A glycine in the middle of a helix leaves a dip in the surface of this target, a DUF4145 domain-containing protein from Pseudomonadota. A helical minibinder of 64 residues lies across that site. All structures and outcomes here are computed predictions, unchecked by experiment.

Target sequence: MYNPVTVTTYPMPDKSNDRPDWIWDLSSIDPQLATILTQTYDAKSTGALILAAVGLRTALDRATEFLKIDPGLSLEKKVDVLKSNGFIGETEAIVLATVANAGNAAAHRGWSPNEPEFRELLTALEQFVARTVVSGKSVYEIAKRIPPRHPRPGKALPE

Starting binder: DDDDDDDDDDEFDEMIKNLRKQAKEALDSLGGKSPGARALVENFLKFWEELLSDPERRKSWRNG

Here is the predicted structure of the unmutated complex.
């Protein structure tokens, strides 16, 4: 007798395994970002790349909210702030700005990247979210504990 | 040329109309052959419209 545990995931599962395992962890860290990414992967799985590009942009915007970037800025300006604050370097800033522009083009003009281009943008967003939101939670808490540049609070800290 | 970084509700309304049109065209090109794909596209639009019903979140979608 079998325990076909995969039955609990009912029978549409083929392409849903194309998303990172940490999406599950993200649900307990930022459920709204996890939902946005899930919707993005679902849109991609149907071939609706315009909607998927909109989803990528929405996910990037939500990640910047998690990182406390000023919500009143345009997304491109939020990417500039990420770079200025040191969350991302020049190359990553170019790619994330491209996510913002592609999502705007999709939403306003009905344009989408082709599938290989979309995969590159998706990979960049996945790496950014994994690094700054999923793994960065503990680094963010460490950053808050770093004393000011004047070295004289004198507390024993990890340096 | 615009009213600068503003944020006309008309521009947002046009974006929503375009996304609904694009979603309809995507569903039509699938030929209606996958009820699961239709549900996913419809759920995407519903979620996205509810998320952006907050005027503050709409601001990030402007080119500015």
């Amino acid at each position: 007798m079998y325990n076909p545990v995969t039955v609990t995931t009912y029978p549409m599962p083929d392409k849903s395994n194309d998303r990172p395992d940490w999406i599950w962890d993200l649900s307990s860290i930022d459920p709204q970002l996890a939902t946005i990414l899930t919707q993005t992967y679902d849109a991609k799985s149907t071939g609706a790349l315009i909607l998927a590009a909109v989803g990528l942009r929405t996910a990037l915007d939500r990640a910047t909210e998690f990182l406390k970037i000023d919500p009143g800025l345009s997304l491109e300006k939020k990417v500039d702030v990420l770079k200025s604050n040191g969350f991302i370097g020049e190359t990553e800033a170019i790619v994330l700005a491209t996510v913002a522009n592609a999502g705007n083009a999709a939403a306003h003009r009905g344009w989408s990247p082709n599938e290989p281009e979309f995969r590159e943008l998706l990979t960049a967003l996945e790496q950014f979210v994994a690094r700054t939101v999923v793994s960065g939670k503990s680094v963010y808490e460490i950053a808050k504990r770093i004393p000011p540049r004047h070295p004289r609070p004198g507390k024993a800290l990890p340096e | 040329d615009d009213d600068d970084d503003d944020d006309d509700d008309d521009e947002f309304d046009e974006m929503i109309k375009n996304l609904r049109k694009q979603a309809k065209e995507a569903l039509d090109s699938l030929g209606g052959k996958s009820p699961g794909a239709r549900a996913l596209v419809e759920n995407f639009l519903k979620f996205w419209e509810e998320l952006l019903s907050d005027p503050e979140r709409r601001k990030s979608w402007r080119n500015g």

Each variant is built on and compared with the reference, the best design so far.

## Tyrosine at 48

Binder Trp48 packs against target Val54 and Thr58 and hydrogen-bonds to the latter. What does p.Trp48Tyr do to binding? It severely impairs predicted binding. No reliable pose emerges, so the reason is uncertain, but a single ring may cover too little of this patch.

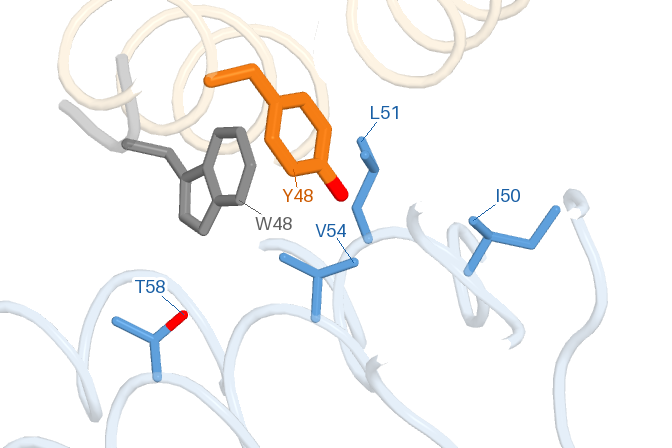
Substitution p.Trp48Tyr laid onto the earlier pose, with the old side chain gray, the new one orange, and target Ile50, Leu51, Val54 and Thr58 blue. Dashes in these pictures mark polar contacts in a single prediction; the text counts only contacts that most of the models share.

## Tyrosine at 51

Binder Leu51 touches target Ile36. Is p.Leu51Tyr a neutral change? No, the predicted benefit is large, and this variant becomes the reference. Tyrosine keeps that contact and adds target Gln32, Thr58 and Arg62. A long ring with a polar tip probably suits this partly polar surface.

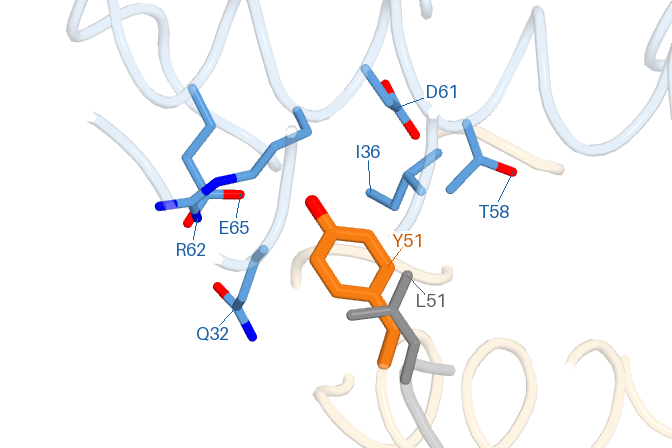
Substitution p.Leu51Tyr with target Gln32, Ile36, Thr58, Asp61, Arg62 and Glu65.

## Aromatics at 15 and 44

Binder Met15 rests on target Ala107 and His108, and binder Phe44 on target Gln39, Leu51, Val54 and Gly55. Would p.Met15Phe with p.Phe44Tyr leave binding unaffected? No, predicted binding falls steeply. Phe15 keeps both partners, while Tyr44 loses Val54 and hydrogen-bonds to the target backbone at Leu51 and Gly55. The hydroxyl may crowd the dip, though either substitution could be responsible.

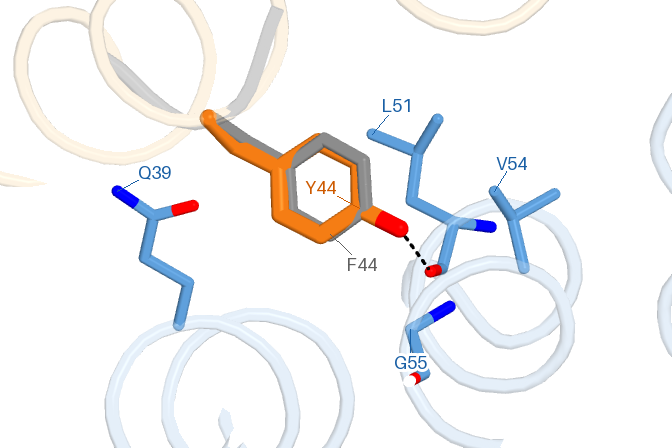
Substitution p.Phe44Tyr with target Gln39, Leu51, Val54 and Gly55.

## Tyrosine at 47, histidine at 57

Binder Phe47 lies against target Thr35, Ile36 and Gln39. Binder Arg57 hydrogen-bonds to target Gln32 and forms a salt bridge with Glu65, close to the target's like-charged Arg62. How do p.Phe47Tyr and p.Arg57His affect binding? They are predicted to weaken it greatly. Tyr47 packs as before, and His57 retains only a hydrogen bond to Glu65. Losing the salt bridge is a plausible cause, but the two effects cannot be separated.

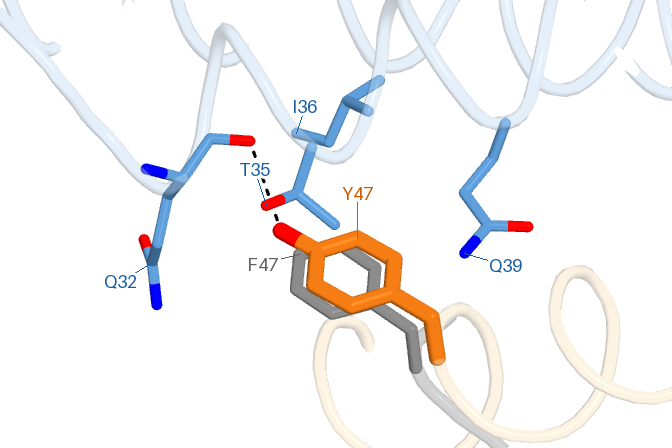
Substitution p.Phe47Tyr with target Gln32, Thr35, Ile36 and Gln39.

## Leucine at 44

Binder Phe44 reaches past target Gln39 to Leu51, Val54 and Gly55. Is p.Phe44Leu neutral? No, it is highly detrimental to modelled binding. Leucine touches only target Gln39 and Ala43. Hydrophobicity alone seems insufficient without the reach of the flat ring.

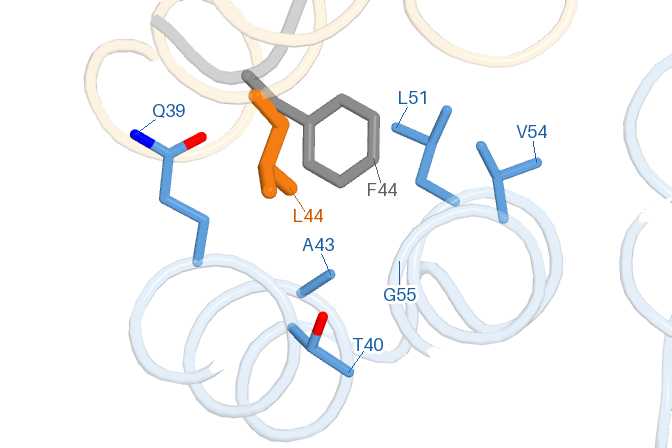
Substitution p.Phe44Leu with target Gln39, Thr40, Ala43, Leu51, Val54 and Gly55.

## Leucine at 15, asparagine at 59

Binder Met15 contacts target Ala107 and His108, and binder Lys59 touches target Gly72. Is it true that p.Met15Leu with p.Lys59Asn leaves binding as it was? No, a large drop is predicted. Leu15 loses Ala107, while Asn59 keeps Gly72 and bonds to the backbone of target Pro71. Methionine's flexible reach may matter, although neither substitution is tested alone.

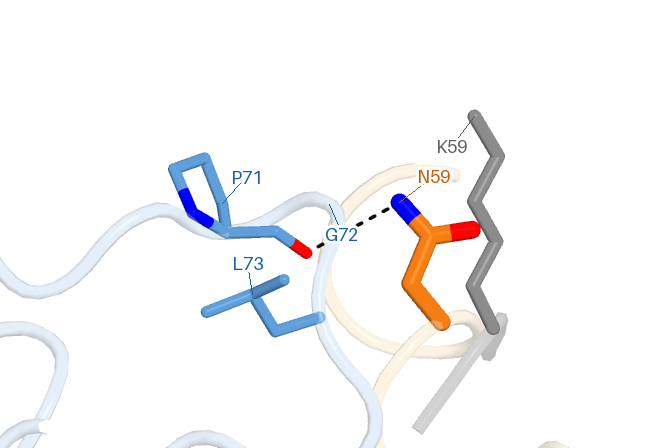
Substitution p.Lys59Asn with target Pro71, Gly72 and Leu73.

## Isoleucine at 30

Binder Leu30, in a loop, leans on target Thr46. What does p.Leu30Ile do? It leaves predicted binding about the same, and the reference stays. Isoleucine makes the same contact, suggesting that this edge tolerates either shape.

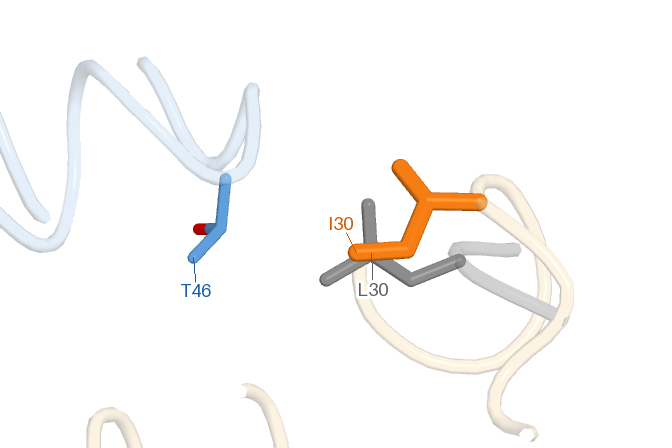
Substitution p.Leu30Ile beside target Thr46.

## Aspartate at 60

Binder Ser60 hydrogen-bonds to target Arg57 and packs against Ser74. Is p.Ser60Asp neutral for binding? No, it is predicted to be detrimental. Aspartate gains a salt bridge with target Arg57 and contacts with Leu75, but sits near the target's negative Asp61. Repulsion may outweigh these gains.

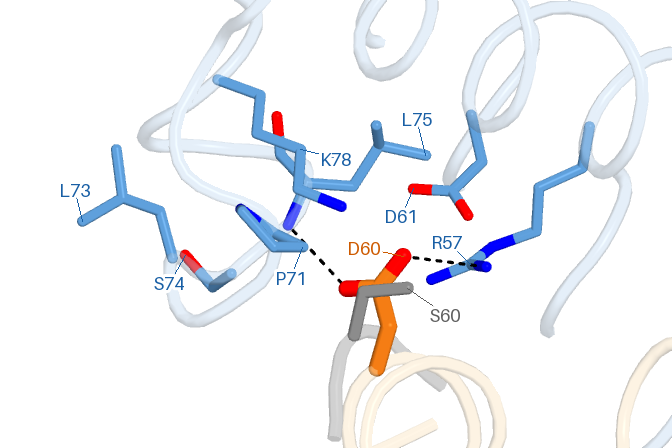
Substitution p.Ser60Asp with target Arg57, Asp61, Ser74, Leu75 and Lys78.

## Glutamate at 51

Binder Tyr51 spans target Gln32, Ile36, Thr58 and Arg62. Would binding be unaffected by p.Tyr51Glu? No, computed binding drops sharply. Glutamate finds no lasting partner, despite the arginine nearby. Broad packing appears to count for more here than an opposite charge.

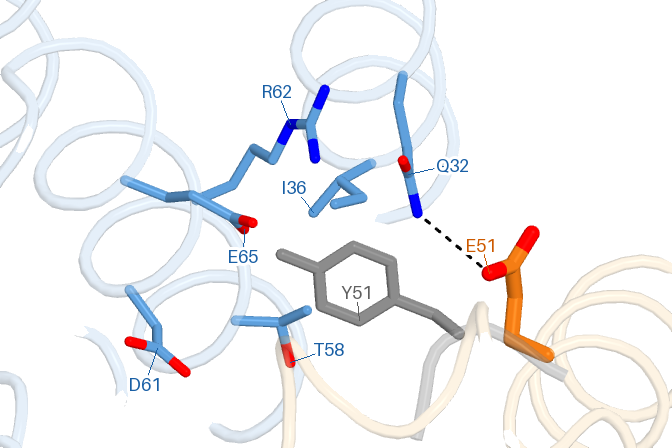
Substitution p.Tyr51Glu with target Gln32, Ile36, Thr58, Asp61, Arg62 and Glu65.

## Leucine at 15, alanine at 40

Binder Met15 meets target Ala107 and His108, while binder Leu40 covers target Asp42 and Ala43. What do p.Met15Leu and p.Leu40Ala do together? They strongly impair predicted binding. Leu15 keeps both contacts this time, Ala40 loses Ala43, and binder Trp48 and Trp61 both lose their packing against target Thr58. The interface may loosen broadly, with neither substitution singled out.

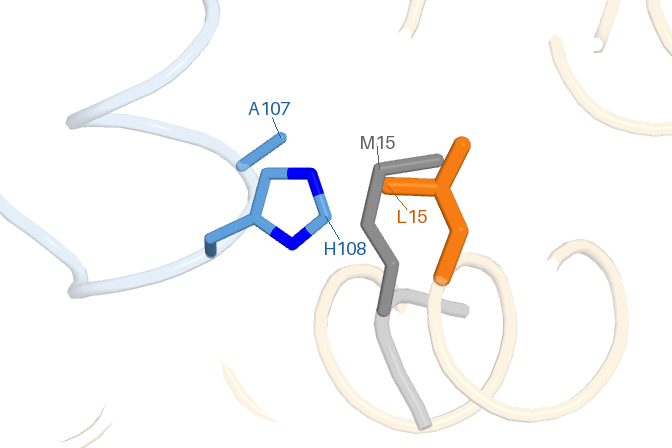
Substitution p.Met15Leu with target Ala107 and His108.

## Histidine at 44

Binder Phe44 fills the space by target Gln39, Leu51, Val54 and Gly55. Is p.Phe44His a neutral exchange of rings? No, predicted binding suffers badly. The modelled pose is too uncertain to read, but a smaller, polar ring probably fits this largely nonpolar hollow poorly.

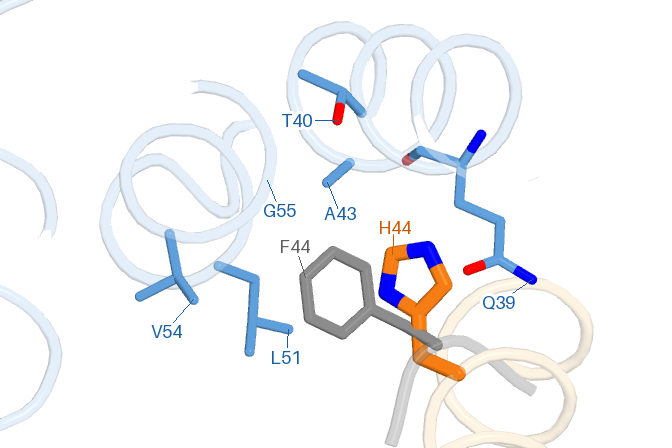
Substitution p.Phe44His with target Gln39, Thr40, Ala43, Leu51, Val54 and Gly55.

## Threonine at 47

Binder Phe47 covers target Thr35, Ile36 and Gln39. Is it true that p.Phe47Thr makes no difference? No, predicted binding rises, and the variant becomes the reference. Threonine touches only Gln39, now with a hydrogen bond. Binder Tyr51 leaves target Ile36 and bonds to target Glu65 and the Arg62 backbone, while binder Trp48 loses its hydrogen bond to target Thr58. Removing bulk may let the tyrosine settle more favorably.

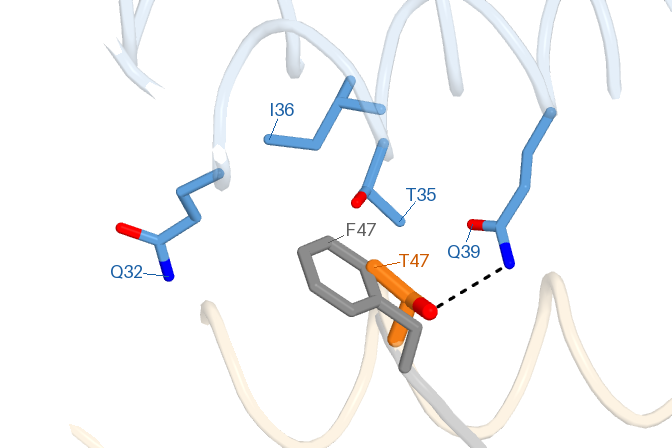
Substitution p.Phe47Thr with target Gln32, Thr35, Ile36 and Gln39.

## Tyrosine at 26, alanine at 30

Binder Ala26 has no stable target contact, and binder Leu30 now only grazes target Thr46. How do p.Ala26Tyr and p.Leu30Ala change binding? They enhance it in the prediction, and both pass into the reference. Tyr26 hydrogen-bonds to the side chain and backbone of target Thr46 and packs on target Ala48, while Ala30 makes no steady contact. Tyrosine may supply an anchor and alanine the room for it, but the credit belongs to the pair.

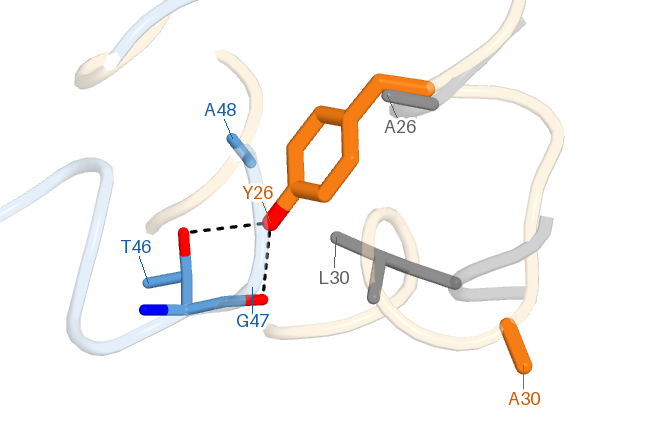
Substitutions p.Ala26Tyr and p.Leu30Ala with target Thr46, Gly47 and Ala48.

## Lysine at 55

Binder Pro55, in the third helix, has no regular partner on the target. Is p.Pro55Lys neutral? No, it is detrimental to predicted binding. Lysine finds no steady partner either, and binder Ser60 loses side-chain hydrogen bonds to target Arg57 and Lys78 while gaining one to Asp61. Proline's rigidity may help position this helix.

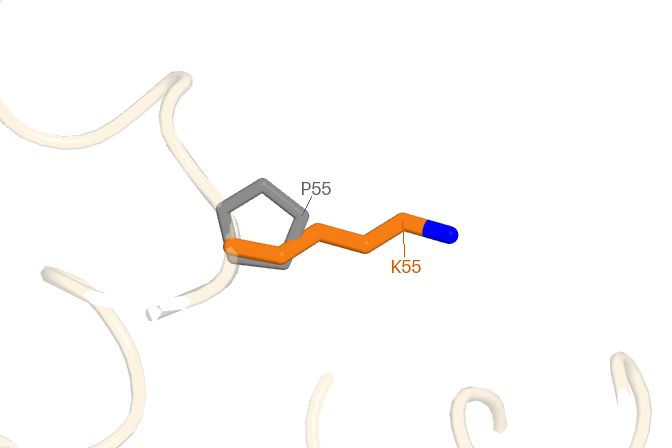
Substitution p.Pro55Lys, with no target residue close enough to draw.

## Threonine at 36, lysine at 55

Neither Gly36 nor Pro55 of the binder consistently touches the target. Would p.Gly36Thr with p.Pro55Lys leave binding unaffected? No, predicted binding plunges. Thr36 makes no steady contact, and Lys55 forms a salt bridge with target Asp61 near the like-charged Lys78. The loss exceeds that from lysine alone, so replacing glycine probably adds a cost, perhaps backbone strain.

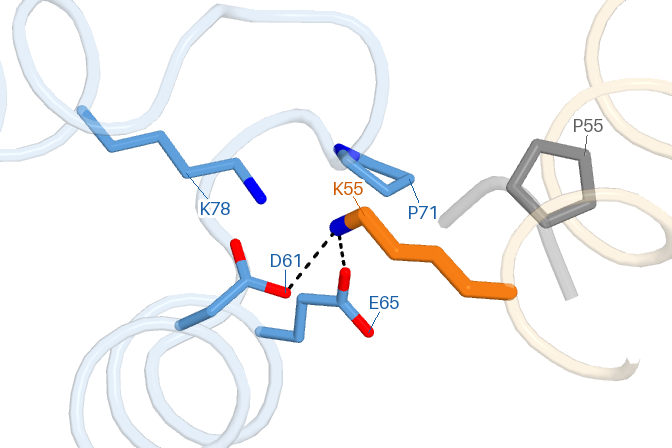
Substitution p.Pro55Lys, with the old binder laid onto the new pose, near target Asp61, Glu65, Pro71 and Lys78.

## Lysine at 44

Binder Phe44 still contacts target Gln39, Leu51, Val54 and Gly55. What does p.Phe44Lys do to binding? It greatly impairs predicted binding. Lysine packs against target Gln39, Ala43 and Leu51 and bonds to the Leu51 backbone, but misses Val54 and Gly55. It probably buries a charge without matching the ring's coverage.

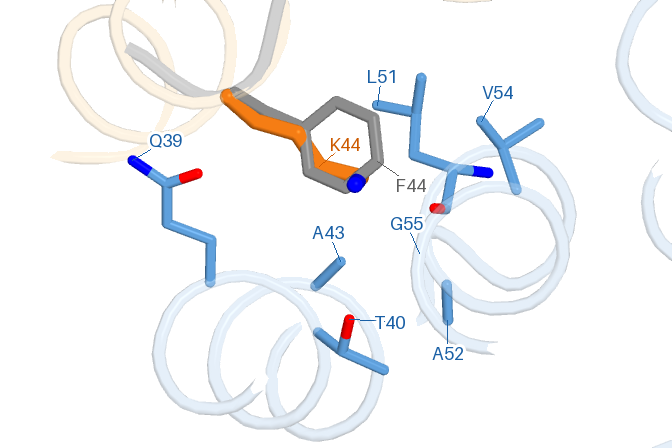
Substitution p.Phe44Lys with target Gln39, Ala43, Leu51, Val54 and Gly55.

## Asparagine at 34

Binder Ser34 sits in a loop without a steady target contact. Is p.Ser34Asn neutral? Yes, predicted binding is essentially unchanged, and the reference is kept. Asparagine merely brushes target Thr46, apparently too lightly to matter.

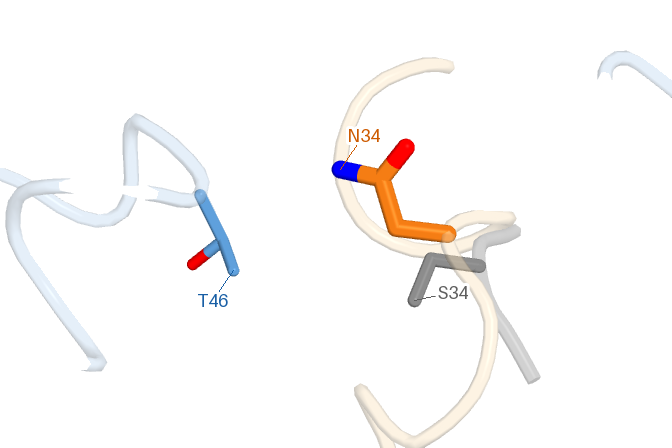
Substitution p.Ser34Asn beside target Thr46, with the old binder laid onto the new pose.

## What the predictions favor

The best design carries p.Ala26Tyr, p.Leu30Ala, p.Phe47Thr and p.Leu51Tyr. Its interface is confidently modelled, and its predicted binding is far better than that of the starting binder.

Final binder: DDDDDDDDDDEFDEMIKNLRKQAKEYLDSAGGKSPGARALVENFLKTWEEYLSDPERRKSWRNG

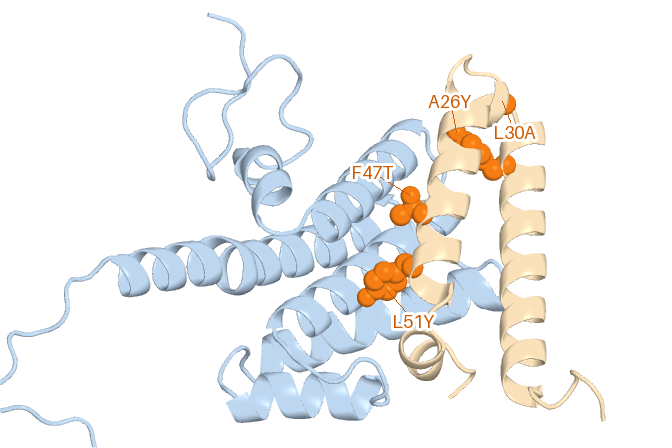
The final complex, with the target pale blue, the binder pale orange, and side chains that differ from the start as orange spheres.

The predictions favor an aromatic core on the binder: Phe44 over target Leu51, Val54 and Gly55, Trp48 against target Val54 and Thr58, and Tyr51 reaching target Arg62 and Glu65. Around it, they favor hydrogen bonding from a small Thr47 to target Gln39, from Tyr26, paired with Ala30, to target Thr46, and from an uncharged Ser60 to target Arg57 and Lys78.

Binder Met15, Leu40, Arg57 and Lys59 seem worth keeping, although they change only in pairs. Trp61, never substituted, also packs broadly on the target. The binder's loop positions 30 and 34 tolerate conservative changes.

The predictions argue against shrinking the core rings or replacing them with charged side chains, against aspartate at 60, and against giving up binder Pro55 or, probably, Gly36. A new hydrogen bond or salt bridge is not by itself a sign of better predicted binding.